The binder covered a patch of the target made of strands, nearby loops and a helical face rich in glutamate. The target was a DUF1902 domain-containing protein from Pelistega, possibly a single domain of it, and the binder was a nanobody.

Target: MFKYRVGLPFWRSLARMGITLSVMIEVLHDNEANVFVVTSPNLHGLIVEASDIKALLHEIHSSIDELLYEELSHQVNVNIKIAGVAYV

Starting nanobody: EVQLVESGGGLVQAGGSLRLSCAASGFTFKIINMTWYRQAPGKEREWVAAITRSGYTNYADSVKGRFTISRDNSKNTVYLQMNSLKPEDTAVYYCNVATLGPGGTRKSYWGQGTQVTVSS

This is the structural model for those sequences.
């Protein structure tokens, strides 16, 4: 199964053709504030905050879908990969 | 009932500064993210900066180090301090607010935009 990373050349065209996009995420756990924060190095604009992992996963998917729809005006298939995890 | 009002736009010389505000009112669900976008004539809308409820920020590379986003949760207001402005920053700036409703339903709302013009 071929996946193409968001932000590489022609990624918008490939997505519109039905190619699954890859979105990398970085997860930060702020133990003092009791939140998880997610950003993406390749989907600029992604920033999600949630107090538990299950809510975080739902927010990540919802936020990615919204951002990509704003950009493509087209619903696309997305695969999420964790690029890193950090602790504060 | 739901209103987003941007203000603070205007004409400024290159190298100058502006501070944008967006006041949110009429929301019944918790506001989670507040975000600035911009759109120059003939171009696609571009994400600029975002801030979470707890104050975590992220910036587009083109504005990093020059723009600072902040928020006041007691007033449901987001700010964008824009320093070292360049003609390339000329655009209509839009406020976007996301809410988290029952069952984890995310919904976002857009303001009307405020014009920023940077002269050379």
């Amino acid at each position: 199964m071929f996946k193409y990373r968001v932000g590489l050349p022609f990624w918008r065209s490939l997505a519109r053709m039905g190619i699954t996009l890859s979105v990398m995420i970085e997860v930060l756990h702020d133990n003092e504030a009791n939140v998880f924060v997610v950003t993406s190095p390749n989907l600029h604009g992604l920033i999600v905050e949630a107090s538990d992992i299950k809510a975080l996963l739902h927010e990540i998917h919802s936020s990615i879908d919204e951002l990509l729809y704003e950009e493509l005006s087209h619903q696309v298939n997305v695969n999420i990969k964790i690029a890193g995890v950090a602790y504060v | 009932e739901v209103q987003l009002v941007e203000s603070g736009g205007g004409l400024v010389q290159a190298g100058g500064s502006l501070r944008l505000s967006c006041a949110a009112s009429g929301f019944t669900f918790k506001i989670i993210n507040m975000t600035w976008y911009r759109q120059a004539p003939g171009k696609e809308r571009e994400w600029v900066a975002a801030i979470t409820r707890s104050g975590y920020t992220n910036y587009a590379d083109s504005v990093k180090g020059r723009f600072t986003i902040s928020r006041d949760n007691s007033k449901n207001t987001v700010y964008l301090q824009m320093n070292s402005l360049k003609p390339e920053d000329t655009a209509v700036y839009y406020c976007n607010v996301a809410t988290l409703g029952p069952g984890g339903t995310r919904k976002s709302y857009w303001g009307q935009g405020t014009q920023v013009t940077v002269s050379s």

All structures and outcomes here came from prediction, with no affinity measured. Numbering runs sequentially along each chain, without an antibody scheme. Each round altered the best design so far, called the parent sequence. Changed residues belong to the binder, and the residues they contact belong to the target.

## Round 1: position 100

The change p.Leu100Arg replaced a CDR3 leucine that only grazed Glu59. It was predicted to improve binding and was kept. Arginine formed a salt bridge with Glu59, so the gain probably came from pairing opposite charges.

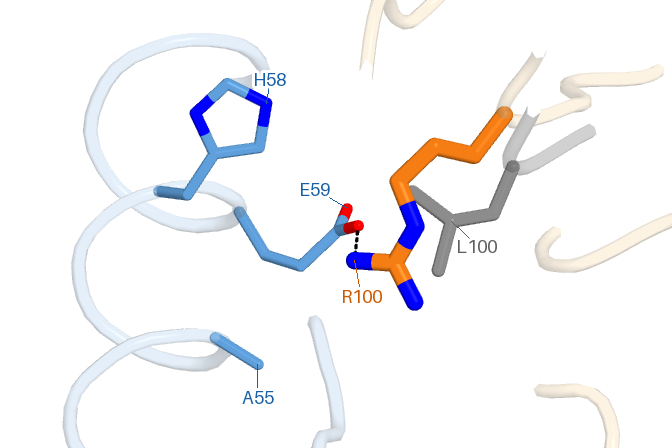
Close-up of p.Leu100Arg with the old side chain gray, the new one orange, and target Ala55, His58 and Glu59 blue. The close-ups each come from a single predicted structure, whose polar contacts are dashed; the description keeps to bonds found in a majority of the models.

## Round 2: position 54

In CDR2, p.Ser54Thr altered a serine whose backbone and side chain both hydrogen-bonded to Glu49. Predicted binding was essentially unchanged, and serine stayed. Threonine preserved both bonds, and its extra packing on Glu49 apparently added little.

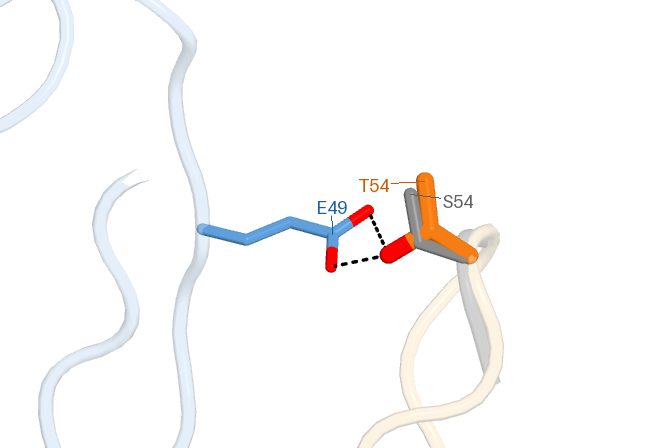
Close-up of p.Ser54Thr with target Glu49.

## Round 3: position 104

Gly104 in CDR3 made a backbone hydrogen bond to His58 before p.Gly104Tyr. The variant was predicted to bind more tightly and became the parent sequence. Tyrosine lay against Lys54, Ala55 and His58, probably covering helical surface that glycine could not reach. Binder Arg100 also gained a hydrogen bond to the Glu49 backbone.

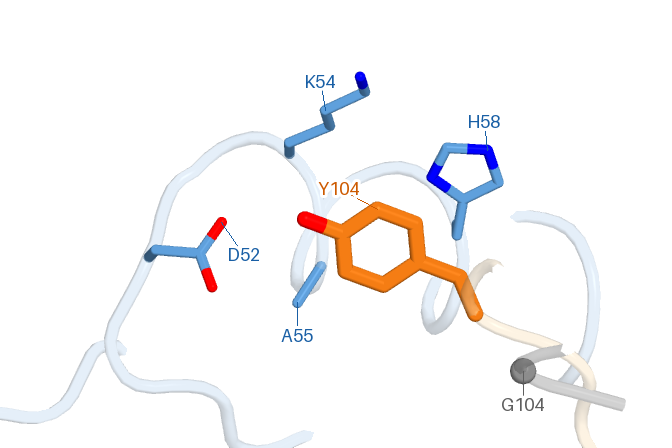
Close-up of p.Gly104Tyr with target Asp52, Lys54, Ala55 and His58.

## Round 4: positions 58, 100 and 108

Next came p.Asn58Glu + p.Arg100Leu + p.Ser108Asp. Asn58 had touched Ile47 and hydrogen-bonded to the backbone of His44 and Leu46, Arg100 had engaged Glu49, Ala55 and Glu59, and Ser108 had hydrogen-bonded to Glu66.

The set was predicted to destabilize the complex and was dropped. Glu58 rested on Thr39 and Ile47 without the backbone bonds, Leu100 lacked the salt bridge, and Asp108 brought negative charge close to Glu66. Any of these could have contributed.

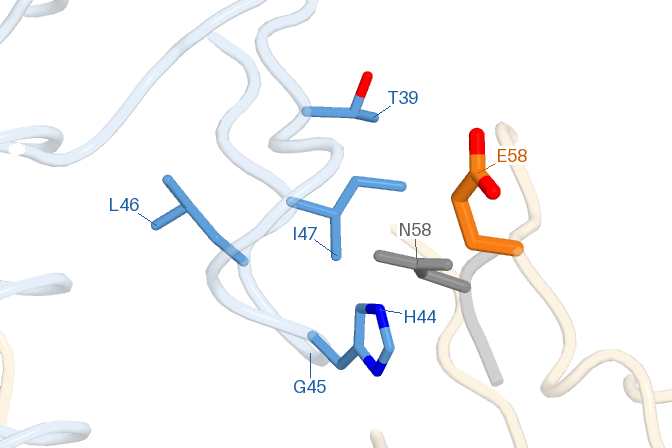
Close-up of p.Asn58Glu with target Thr39, His44, Gly45, Leu46 and Ile47.

## Round 5: positions 33, 54 and 108

The combination p.Asn33Ser + p.Ser54Pro + p.Ser108Ile replaced residues hydrogen-bonded to the Ile47 backbone, Glu49 and Glu66, respectively. It was predicted to impair binding severely and was discarded. No reliable binding arrangement emerged. Proline lacks both a backbone NH and a hydroxyl, making it a plausible but unproven cause.

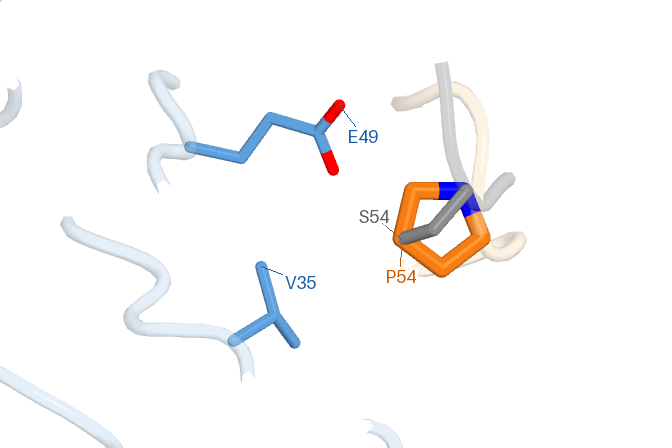
Close-up of p.Ser54Pro with target Val35 and Glu49.

## Round 6: positions 32, 56 and 57

Before p.Ile32Arg + p.Tyr56Ala + p.Thr57Leu, Ile32 and Thr57 only brushed Glu59 and Ile47, respectively. Tyr56 sat against Leu28, Asp30 and Val37 and hydrogen-bonded to Asp30.

This variant was predicted to bind far more weakly and was rejected. It could not be placed on the target with confidence. Losing the tyrosine ring may have mattered most, though this round could not separate the changes.

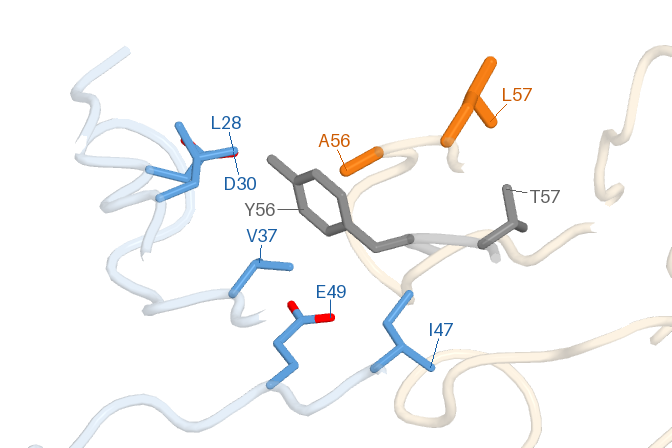
Close-up of p.Tyr56Ala + p.Thr57Leu with target Leu28, Asp30, Val37, Ile47 and Glu49.

## Round 7: position 33

With p.Asn33Ile, CDR1 gave up the asparagine that hydrogen-bonded to the Ile47 backbone. Predicted binding held about level, so the parent sequence stood. Isoleucine nestled against Ile47 and Val48, suggesting an even trade of a polar bond for hydrophobic contact.

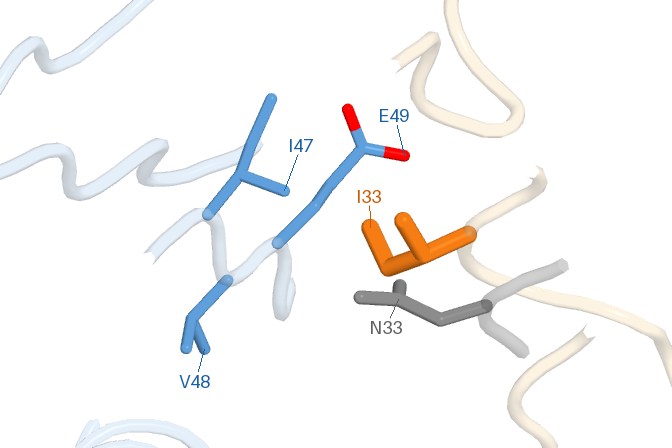
Close-up of p.Asn33Ile with target Ile47, Val48 and Glu49.

## Round 8: positions 58, 100 and 104

The changes p.Asn58Glu + p.Arg100Leu + p.Tyr104Gly replaced the asparagine bonded to the His44 and Leu46 backbone, the arginine paired with Glu59, and the tyrosine covering Lys54, Ala55 and His58.

Together they were predicted to impair binding, and none was kept. Glu58 touched Thr39 and Ile47, Leu100 hardly reached Glu59, and Gly104 regained its bond to His58. Undoing two earlier gains was probably costly, leaving the effect of Glu58 unresolved.

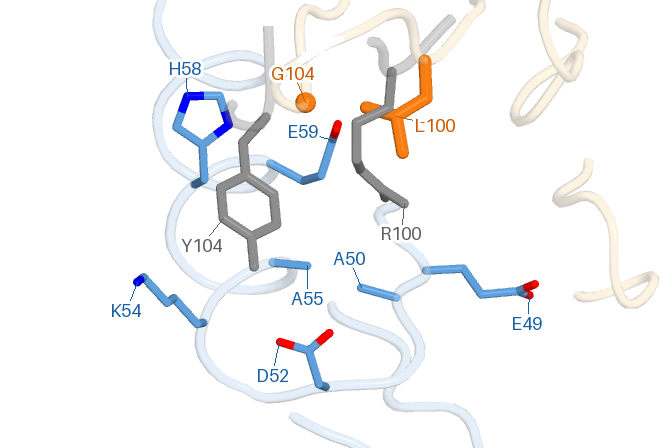
Close-up of p.Tyr104Gly + p.Arg100Leu with target residues including Glu49, Lys54, Ala55, His58 and Glu59.

## Round 9: position 106

Arg106 in CDR3 formed salt bridges with Glu59 and Glu66, touched Ser62 and hydrogen-bonded to Ser63. The change p.Arg106Lys was predicted to destabilize the complex, so arginine remained. Lysine only skimmed Glu59, Ser63 and Glu66. Charge alone seemed insufficient without arginine's reach and broad guanidinium group.

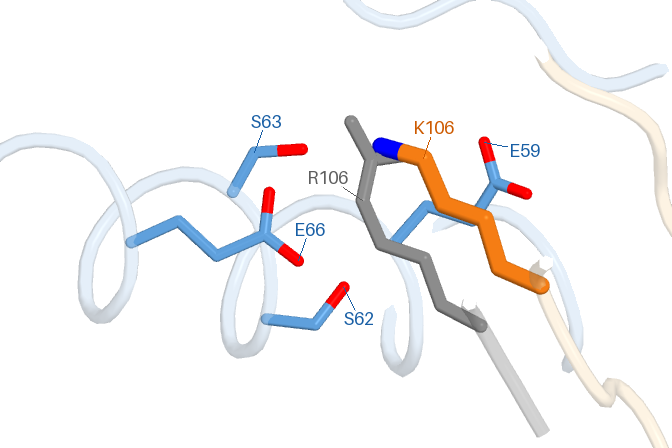
Close-up of p.Arg106Lys with target Glu59, Ser62, Ser63 and Glu66.

## Round 10: positions 33, 58 and 107

In p.Asn33Ile + p.Asn58Asp + p.Lys107Tyr, Asn33 had bonded to the backbone of Ile47, and Asn58 to that of His44 and Leu46. Lys107 had no steady partner.

The combination was predicted to stabilize the complex and became the parent sequence. Ile33 contacted Ile47 and Val48, Asp58 grazed Thr39 and Ile47, and Tyr107 made no lasting contact. Binder Ile32 and Ala50 newly met target Glu49 and Ile47, respectively. Since Ile33 alone had been neutral, these contacts did not clearly explain the gain.

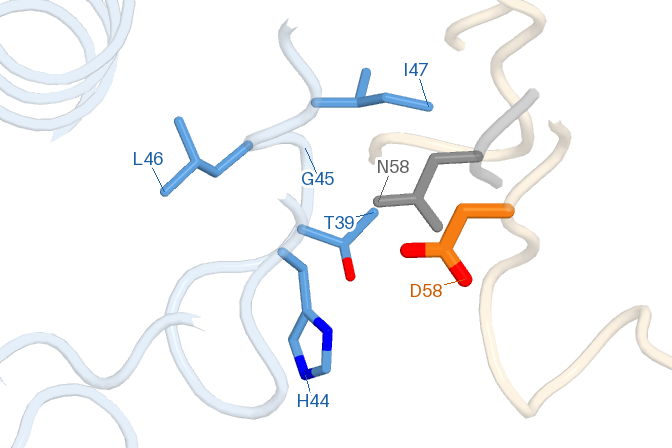
Close-up of p.Asn58Asp with target Thr39, His44, Gly45, Leu46 and Ile47.

## Round 11: position 54

The change p.Ser54Asn replaced the serine doubly bonded to Glu49. The variant was predicted to bind more weakly and was set aside. Asparagine kept both bonds and leaned on Glu49, but binder Ile32, Ile33 and Ala50 each lost a contact. Perhaps the larger side chain disturbed the surrounding fit.

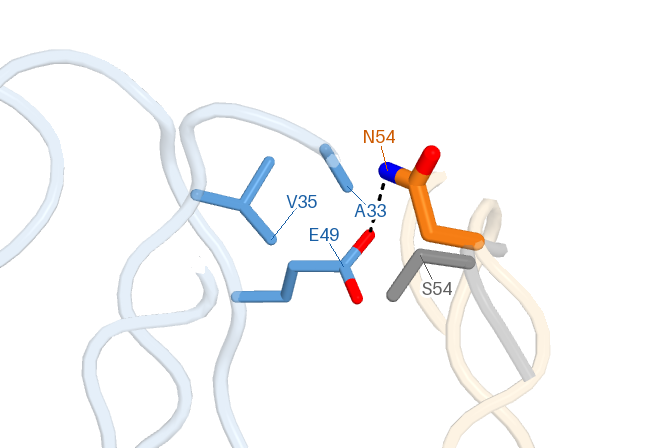
Close-up of p.Ser54Asn with target Ala33, Val35 and Glu49.

## Round 12: position 100

On its own, p.Arg100Leu removed the arginine that paired with Glu59, bonded to the Glu49 backbone and touched target Ala50 and Ala55. It was predicted to impair binding and was not adopted. Leucine merely rested on Glu59, supporting the inference that arginine's polar contacts mattered.

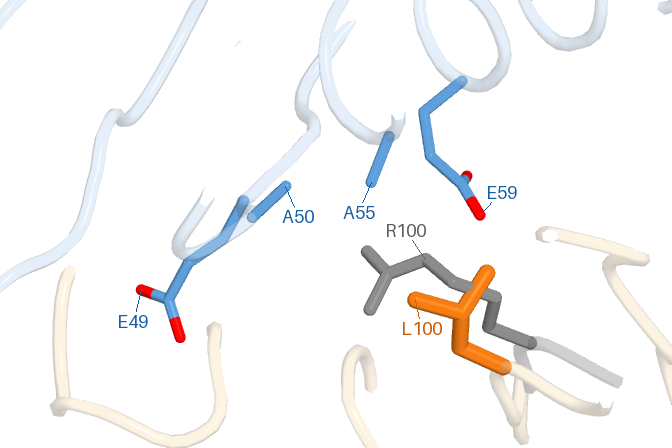
Close-up of p.Arg100Leu with target Glu49, Ala50, Ala55 and Glu59.

## Round 13: positions 53, 100 and 106

Three arginines were exchanged in p.Arg53Lys + p.Arg100Tyr + p.Arg106His. Arg53 had brushed Glu49, while Arg100 and Arg106 were paired with Glu59 and Glu66, respectively.

The complex was predicted to be destabilized, and the parent sequence was retained. Lys53 stayed marginal, Tyr100 kept the Glu49 backbone bond, and His106 hydrogen-bonded to Glu59 and Glu66. These bonds probably could not replace the lost salt bridges, though no change was isolated.

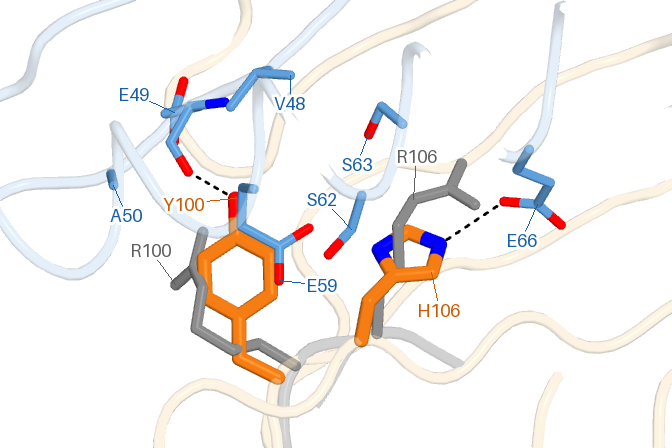
Close-up of p.Arg100Tyr + p.Arg106His with target residues including Glu49, Glu59, Ser62 and Glu66.

## Round 14: position 108

Ser108 was only lightly touching Glu66 when p.Ser108His was tried. Predicted binding scarcely moved, and the change was left behind. Histidine hydrogen-bonded to Glu66, but lost packing by binder Ile32 and Ile33 may have offset that.

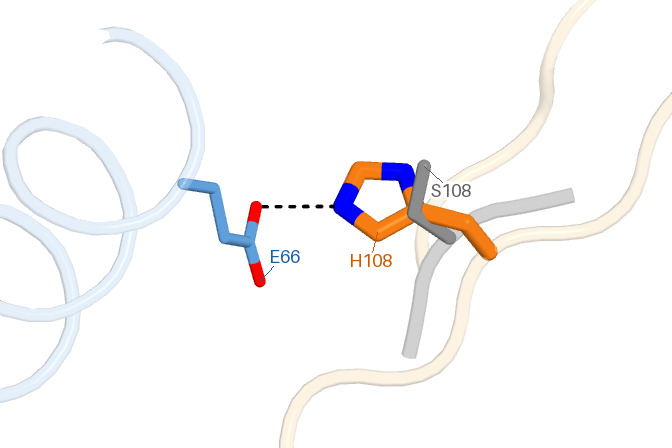
Close-up of p.Ser108His with target Glu66.

## Round 15: position 56

The change p.Tyr56Ile replaced the ring that lay on Leu28, Asp30 and Val37 and hydrogen-bonded to Asp30. Binding was predicted to be much weaker, so tyrosine stayed. Isoleucine still touched Leu28 and Val37 but lost Asp30, suggesting that hydrophobic contact alone was inadequate.

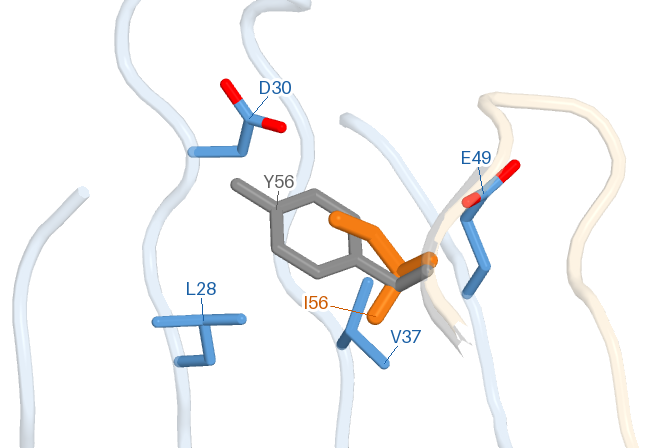
Close-up of p.Tyr56Ile with target Leu28, Asp30, Val37 and Glu49.

## Round 16: position 56

The same tyrosine, spanning Leu28, Asp30 and Val37, was altered by p.Tyr56Arg. This was predicted to impair binding, though less severely than isoleucine, and was not kept. Arginine touched Leu28 and Val37 and formed a salt bridge with Asp30. A polar partner for Asp30 apparently helped, but the flexible chain probably fitted less well than a ring.

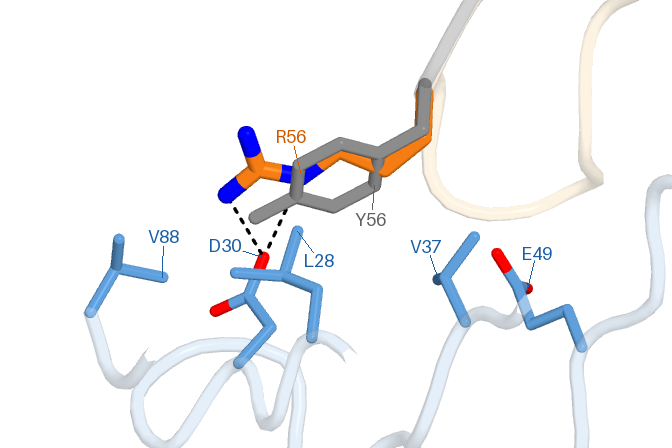
Close-up of p.Tyr56Arg with target Leu28, Asp30, Val37, Glu49 and Val88.

## The resulting design

The best design came from round 10 and carried p.Asn33Ile + p.Asn58Asp + p.Leu100Arg + p.Gly104Tyr + p.Lys107Tyr. It was predicted to bind far more tightly than the starting nanobody, with moderate confidence in the modelled interface.

Final nanobody: EVQLVESGGGLVQAGGSLRLSCAASGFTFKIIIMTWYRQAPGKEREWVAAITRSGYTDYADSVKGRFTISRDNSKNTVYLQMNSLKPEDTAVYYCNVATRGPGYTRYSYWGQGTQVTVSS

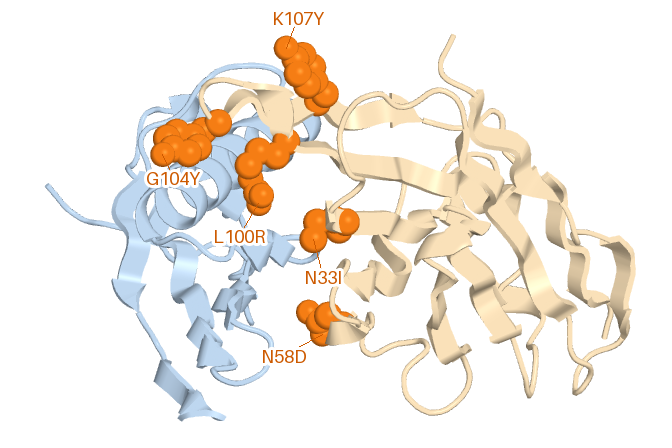
The final complex, with the target pale blue, the binder pale orange, and side chains that differ from the start as orange spheres.

On the target's helical face, the predictions favored arginines at binder positions 100 and 106, paired with Glu59 and Glu66, and tyrosine at 104 over Lys54, Ala55 and His58. On the strands, they favored tyrosine at 56, both covering Leu28 and Val37 and bonding to Asp30, and a small hydroxyl side chain at 54, which joined binder Thr52 in holding Glu49. Position 33 accepted asparagine or isoleucine, while the benefits of binder Asp58 and Tyr107 were never separated.

The predictions argued against replacing either CDR3 arginine, even with lysine at 106, against losing the tyrosine at 56, and against asparagine at 54. Proline at 54 and an acidic residue facing Glu66 also looked unfavorable, although each was tried only alongside other changes.